# Reshaping a minibinder's interface with a bacterial DUF1854 protein

The target was a bacterial DUF1854 domain-containing protein: MPDAETKPSASLVEAARLVFLDLKRLHFFKHGATLRLTVEGDRSHLKVSVLRAFPLSAPGRFFSVRDGENNEVGMIGDLAGLIDANRKLVNEELERRYLVPAVKRILTAKERFGTVDWEMETDRGVCKLTTRNLRENVQRPAPGRIILSDVDDNRYDIRNIDELDRNSQQLLFRHL

The starting design was a 72-residue helical minibinder: MSESDLSSEEYAELRERAKQAGRDLAYAFEYEAPKEGEEYVVRMAYAKSPSEQVRIGDEFKAVLAEVRRRRQ

The predicted pose of the binder on its target:
């Protein structure tokens, strides 16, 4: 019998009760690295994120907009209905969340008070990132695979630790 | 004949049935029948009452039964 993995997650249950946003009233904008949203005639949100509601069955449709406390603001059914400025920012947020750089090598790791500053070569170029409490900010989706999160919630995929060069392995294990 | 005729206990049971219909639909849409479930996800999202949610779920159950039969 299948175990807990056959039960839908809370996010799948919430997705079945979608409330769609009026796309004409949306004004996405950036403040530094933070995505913000003003809903005309309602309120402004100081931090929002955009998630795929059904990442397996419909990754290109039904996008959940969440506030900084992970409460659902509403749903976007089709990105084509967004004005160009909004669509650009939503696509950038989706790319940040879903197109995870694959780490080829770890170039440097500099430990500071409670954080580690990394320089990593990835399939998307050299990335500079800062992690805090790495052991609690890593996912292990398969043997030898690690997905780590930096302090800005960007993710980086080490597809197979054994394929990293020895220096990269030493730097990684020093901080796991 | 409407939901306003239900006792509070009967209405709570109806709401629980509606929640289960939503969970069953979301699971089937994601893992079993995404093409066939797409219309029903949209209809469920715009449903205005627990009774409507249960009806949508019941309609989809027939569709899902047919999908499962074709896999045999």
């Amino acid at each position: 019998m299948p175990d807990a993995e056959t039960k839908p997650s809370a996010s799948l249950v919430e997705a079945a009760r979608l409330v769609f946003l009026d796309l004409k009233r949306l004004h996405f904008f950036k403040h530094g690295a933070t995505l913000r949203l003003t809903v005309e005639g309602d309120r402004s949100h100081l931090k929002v994120s955009v998630l795929r509601a059904f990442p397996l069955s419909a990754p290109g449709r039904f996008f959940s907009v969440r506030d900084g406390e992970n409460n659902e603001v509403g749903m976007i059914g089709d990105l084509a209905g967004l004005i160009d400025a909004n669509r650009k920012l939503v696509n950038e947020e989706l790319e940040r969340r879903y197109l995870v750089p694959a780490v080829k090598r770890i170039l440097t790791a500099k430990e500071r008070f409670g954080t580690v500053d990394w320089e990593m070569e990835t399939d998307r170029g050299v990335c500079k990132l800062t992690t805090r409490n790495l052991r609690e900010n890593v996912q292990r989706p398969a043997p030898g695979r690690i997905i780590l999160s930096d302090v800005d919630d960007n993710r980086y995929d080490i597809r197979n630790i054994d394929e990293l060069d020895r220096n990269s392995q030493q730097l990684l294990f020093r901080h796991l | 004949m409407s939901e306003s005729d239900l006792s509070s206990e009967e209405y709570a049971e109806l709401r629980e049935r509606a929640k289960q219909a939503g969970r069953d639909l979301a699971y089937a849409f994601e893992y079993e029948a995404p093409k066939e479930g797409e219309e029903y996800v949209v209809r469920m999202a715009y449903a205005k009452s627990p009774s409507e949610q249960v009806r949508i779920g019941d309609e989809f159950k027939a569709v899902l039964a047919e999908v499962r039969r074709r896999r045999q």

All structures and outcomes described here were predicted by computer, and none was checked by experiment.

The site comprised the target's N-terminal stretch, from Thr6 to Phe20, and a loop running from Phe54 to Phe62. The binder's first helix lay against target Thr6, Pro8, Leu12 and Val13 and reached the loop around Ser57. Its second helix met target Leu18, Phe20, Phe54 and Phe62, and binder Glu38 formed a salt bridge with target Arg61.

## The hydrophobic patch and its rim

The first mutant carried V41L in the binder's second helix, where Val41 rested against target Phe54. Predicted binding was stronger, and this became the current lead. Leu41 reached target Leu18 and Phe62 as well as Phe54, so the longer side chain probably filled the patch more fully. Elsewhere, the backbones of binder Phe29 and Ala45 gained hydrogen bonds to target Ser57 and Phe20, respectively, while binder Ala26 lost contact with target Leu12.

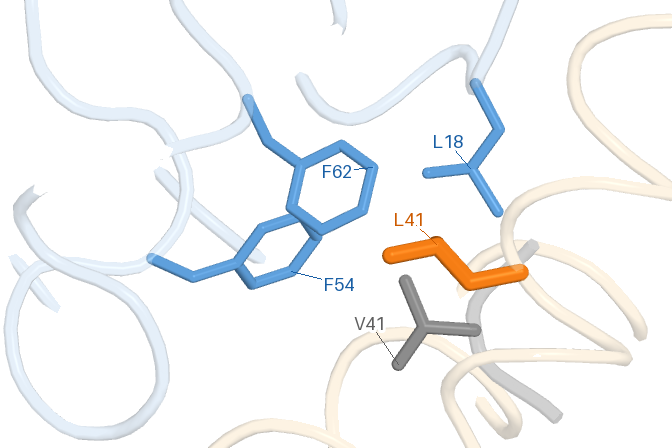
V41L is shown with the old side chain in gray, the new one in orange, and target Leu18, Phe54 and Phe62 in blue. In every panel, a dashed line is a polar contact in that particular model; the text follows the consensus of the predictions, so the two can differ.

Q53R changed a third-helix glutamine that had no consistent contact with the target. The mutant scored below the current lead and was set aside. Arg53 only grazed target Val19, and the hydrogen bond from binder Phe29's backbone to target Ser57 disappeared. The added charge apparently found no partner to offset that loss.

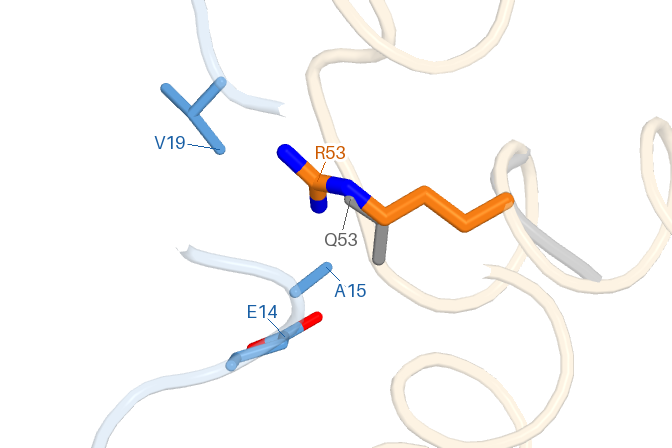
Q53R is shown near target Glu14, Ala15 and Val19, with the old binder superimposed on the new pose.

## The N-terminal helix and the loop from Phe54 to Phe62

In the binder's first helix, R23M replaced an arginine that leaned on target Val13. Computed binding went down sharply, and the mutant could not be placed reliably on the target. Methionine keeps a long, flexible chain, so arginine's charged tip may have mattered, although the contact with valine did not explain why.

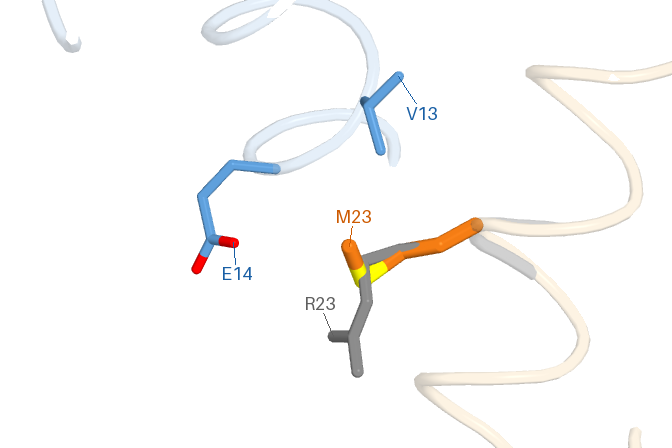
R23M is overlaid on the earlier design's pose beside target Val13 and Glu14.

Binder Glu30 lay against target Leu12, Phe54 and Leu56, and hydrogen-bonded to the backbone of Leu56 and Ser57 and to the Ser57 side chain. The substitution E30I was expected to reduce affinity greatly, and no dependable binding arrangement emerged. Isoleucine offers a nonpolar surface but no side-chain hydrogen bonds, which probably left the loop's polar groups unsatisfied.

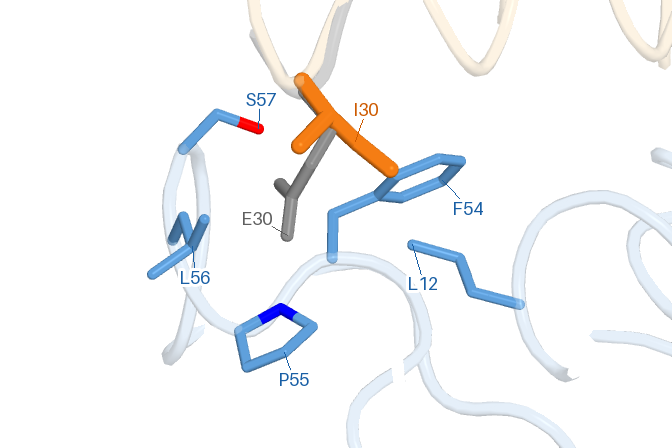
E30I is overlaid on the earlier design's pose with target Leu12, Phe54, Leu56 and Ser57.

F29Y added a hydroxyl to binder Phe29, whose ring sat among target Phe54, Ser57, Ala58 and Phe62. Predicted binding was much weaker, with the binder's position left uncertain. Burying a hydroxyl strips it of water, a cost that these largely nonpolar surroundings may not have repaid.

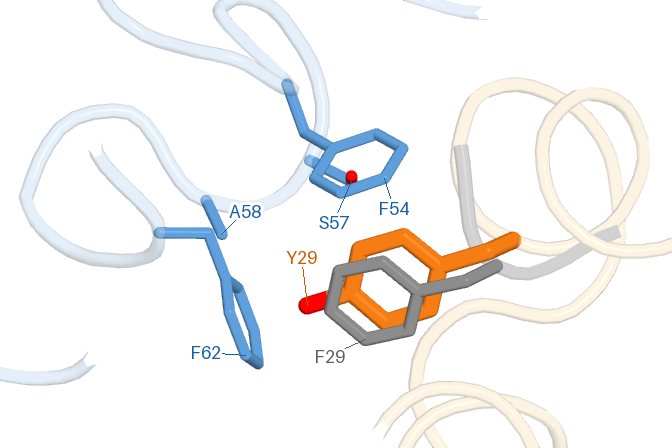
F29Y is shown with target Phe54, Ser57, Ala58 and Phe62.

E30L put leucine in place of the glutamate bonded to target Leu56 and Ser57. It scored far below the current lead and gave no trustworthy complex. Leucine suits a helix better than isoleucine does, so the shared result pointed toward the missing carboxylate as the cause.

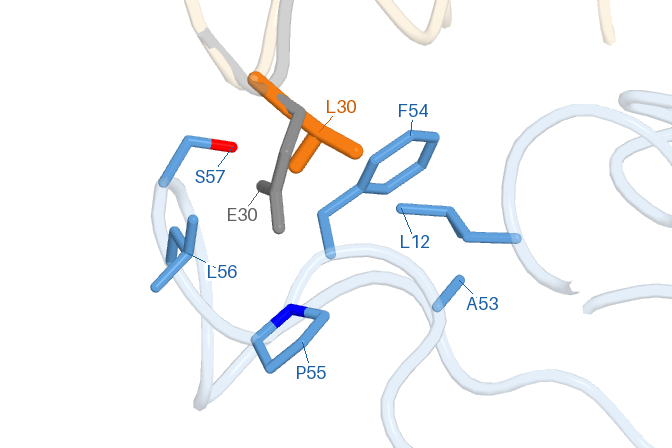
E30L is overlaid on the earlier design's pose near target Leu12 and Ala53 through Ser57.

F29L exchanged the binder ring beside target Phe54 and Phe62 for a smaller aliphatic group. This was expected to hurt binding badly, and the new contacts could not be assigned with confidence. Together with the tyrosine result, it suggested a pocket suited to a large, flat ring with no polar tip.

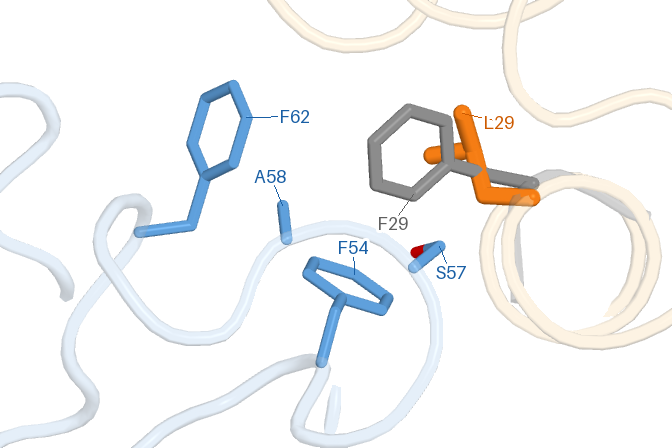
F29L is overlaid on the earlier design's pose among target Phe54, Ser57, Ala58 and Phe62.

The next mutant combined R23V and Y31Q in the first helix, where Arg23 touched target Val13 and Tyr31 touched target Leu56. Computed binding fell steeply, leaving no reliable placement. Both substitutions shortened side chains and may have removed useful packing, but their individual effects could not be separated.

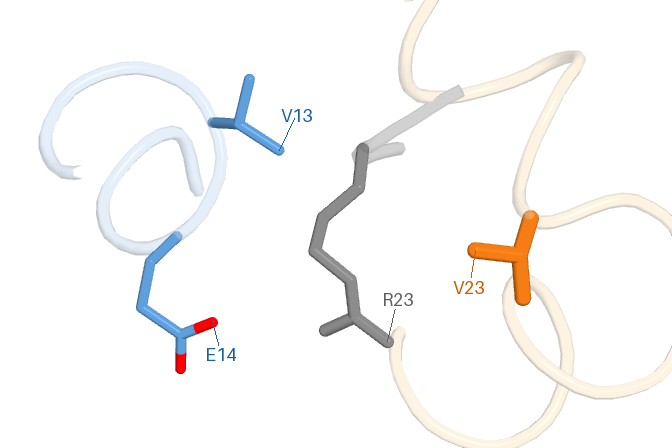
R23V is overlaid on the earlier design's pose next to target Val13 and Glu14.

In the second helix, V42D introduced aspartate where valine had contacted target Phe62. Predicted binding was far weaker, and the modelled arrangement was unreliable. A negative charge pressed against a phenyl ring would probably lose hydration while giving up valine's hydrophobic contact.

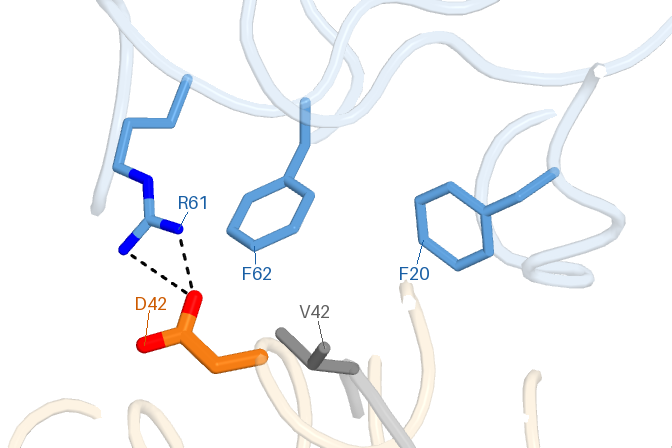
V42D is shown with target Phe20, Arg61 and Phe62.

E30P substituted proline for the binder glutamate that engaged target Leu56 and Ser57. The mutant scored far below the current lead, which still carried only V41L, and had no convincing fit to the target. Like isoleucine and leucine, proline lacks the carboxylate, the likeliest common explanation. It may also have distorted the helix.

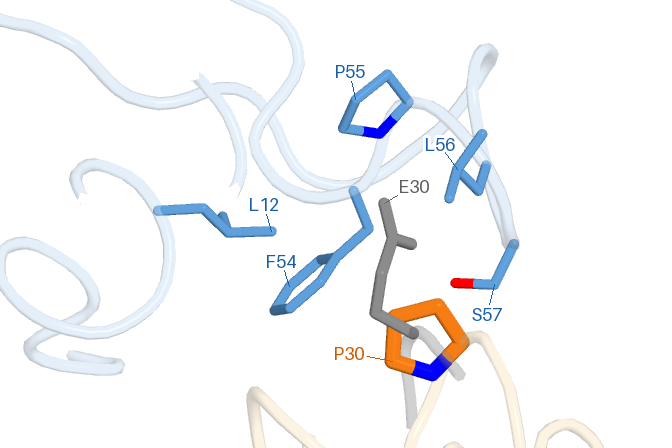
E30P is overlaid on the earlier design's pose with target Leu12 and Phe54 through Ser57.

## The backbone from Arg17 to Phe20

A45G removed the methyl group of binder Ala45, a residue that nestled against target Phe20 and shared a backbone hydrogen bond with it. The substitution was expected to enhance affinity and joined V41L in the current lead. Gly45 gave up the packing but formed backbone-to-backbone hydrogen bonds with both target Leu18 and Phe20. Glycine usually destabilizes a helix, yet here its small size probably let the main chains approach more closely.

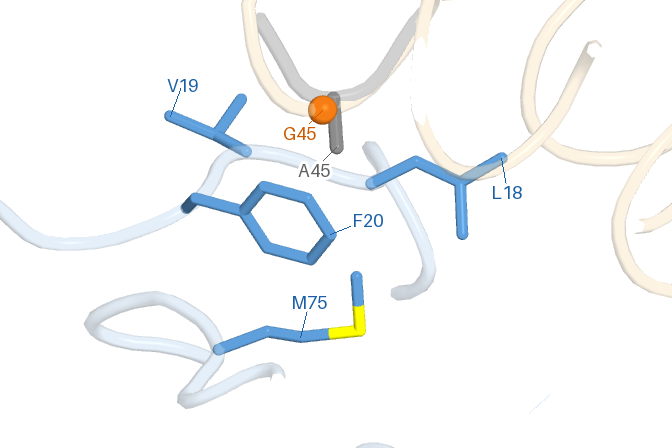
A45G is shown with target Leu18, Val19, Phe20 and Met75.

Q53R was then tried on this new lead, in which Gln53 lightly brushed target Arg17 and Val19. Computed binding went down markedly, and the substitution was not kept. Without a dependable structure, the contacts could not explain the size of the drop.

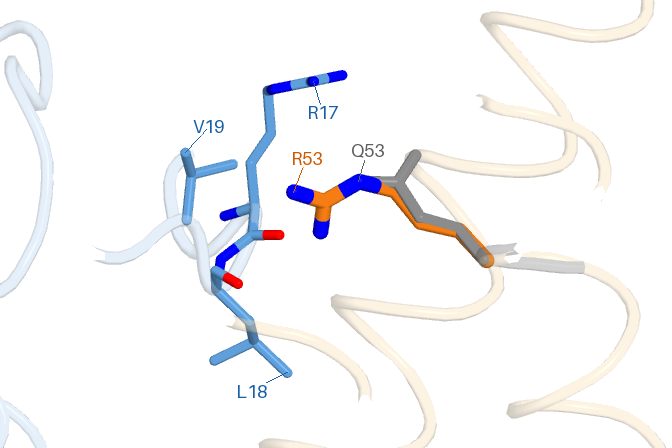
Q53R is overlaid on the earlier design's pose near target Arg17, Leu18 and Val19.

## The contact face of the first helix

Y31N replaced the binder tyrosine lying against target Leu56 with a short, polar asparagine. It was expected to hurt binding severely, and the binder's placement became uncertain. Asparagine probably could not cover the leucine as an aromatic ring did, a reading consistent with the earlier mutant containing Y31Q.

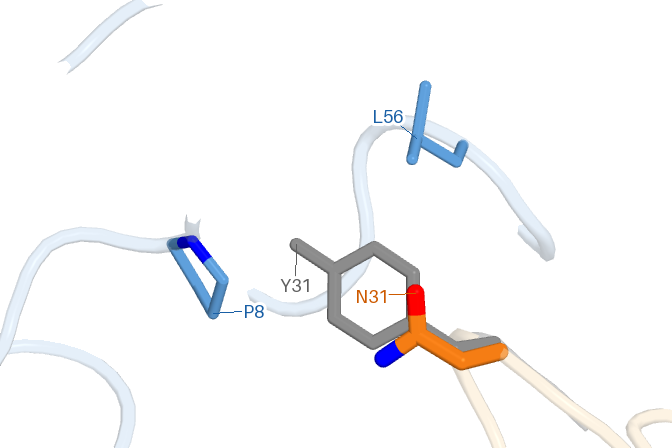
Y31N is overlaid on the earlier design's pose with target Pro8 and Leu56.

A26F put a phenyl ring on binder Ala26, which by now contacted target Leu18 and Phe54. The mutant scored far below the current lead. Phe26 kept those partners and also reached target Ala16, but binder Leu25 lost its contact with target Leu18. The ring may have crowded an already close fit, showing that a residue can touch more of the target without improving the design.

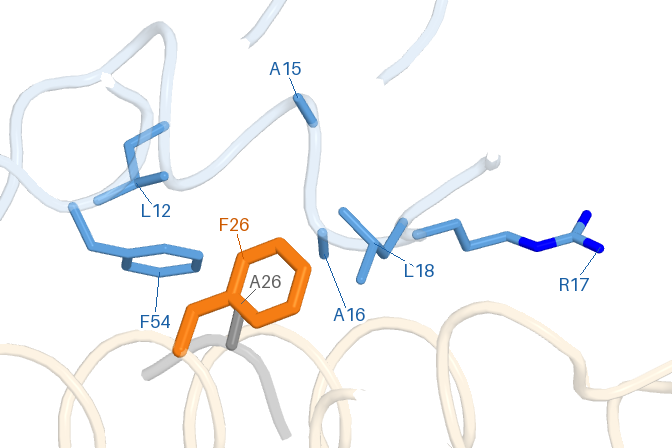
A26F is shown with target Leu12, Ala15 through Leu18, and Phe54.

R23M came up again, with binder Arg23 now resting on both target Val13 and Glu14. Predicted binding was again much weaker, with no well-defined complex. The nearby glutamate made a loss of electrostatic attraction plausible for both methionine and the earlier valine, though no salt bridge had been seen there.

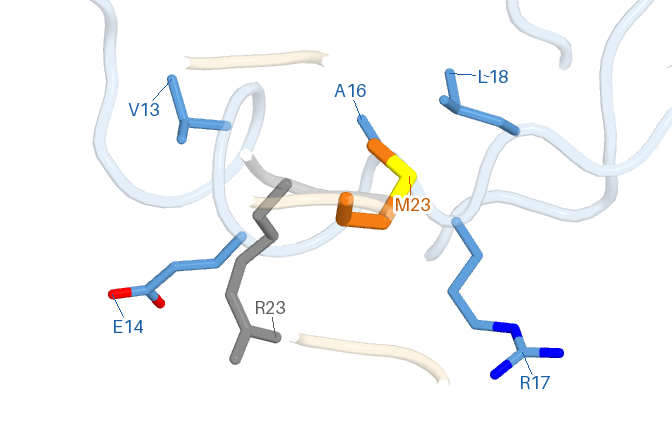
R23M is overlaid on the earlier design's pose near target Val13, Glu14 and Ala16 through Leu18.

## The second and third helices

Another mutant paired L41V with Q53R. In the current lead, Leu41 contacted target Phe54 and Phe62, while Gln53 only skimmed target Arg17 and Val19. Computed binding went up, and both substitutions were carried forward. The restored Val41 touched only target Phe62, Arg53 hydrogen-bonded to the backbone of target Arg17 and Leu18, and binder Glu38 gained packing against target Phe62.

This mutant differed only at position 41 from the poorly scoring one that held Leu41, Gly45 and Arg53. The smaller valine may therefore have let the binder settle where arginine could reach the target's backbone carbonyls. L41V was never tried alone on that lead, so arginine's own share of the gain remained unknown.

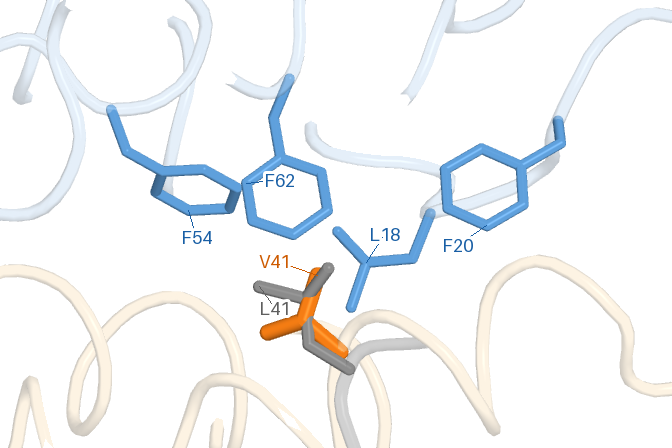
L41V is shown with target Leu18, Phe20, Phe54 and Phe62.

P34A and Y46Q were introduced together in the second helix, where Pro34 met target Ser57 and Tyr46 met target Phe20. The pair was expected to reduce affinity substantially, gave no reliable complex and was dropped. Lost aromatic packing, altered geometry around the proline, or both could have been responsible.

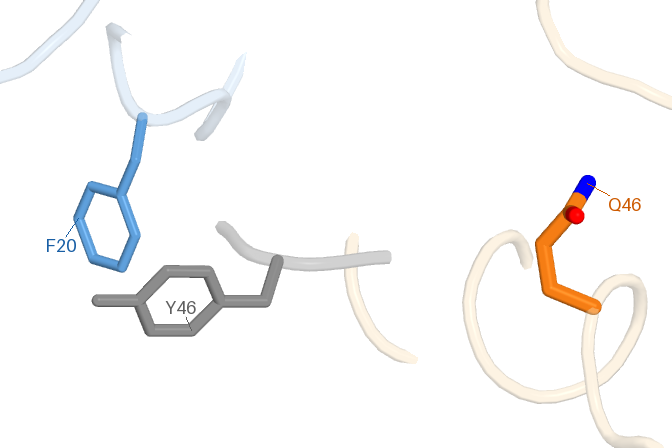
Y46Q is overlaid on the earlier design's pose beside target Phe20.

## The whole interface

The best design overall came from the L41V and Q53R mutant: MSESDLSSEEYAELRERAKQAGRDLAYAFEYEAPKEGEEYVVRMGYAKSPSERVRIGDEFKAVLAEVRRRRQ

With position 41 back to valine, it differed from the start only by A45G and Q53R. Its predicted binding was far stronger than the starting design's, and its interface was modelled with confidence.

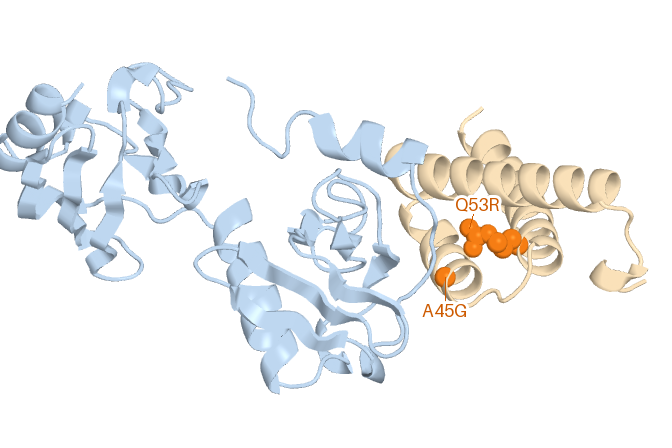
The final complex is shown with the target in pale blue, the binder in pale orange, and the changes A45G and Q53R as orange spheres.

At the target's loop, the predictions favored a binder with a hydrogen-bonding carboxylate at Glu30, a plain aromatic ring at Phe29, aromatic cover from Tyr31 and a nonpolar Val42. Near the target's N-terminal helix, they favored a long, positively charged side chain at binder position 23 and a small one at 26. Binder Pro34 and Tyr46 appeared worth keeping, though they were only changed together, and the Glu38 salt bridge was never probed.

Along the target's backbone from Arg17 to Phe20, the predictions favored close hydrogen bonding through binder Gly45, with Arg53 beneficial only as part of a pair with Val41. They argued against combining Arg53 with Leu41, and against a nonpolar residue at binder position 30, a hydroxylated or smaller side chain at 29, a short polar one at 31, a neutral one at 23, bulk at 26 or negative charge at 42.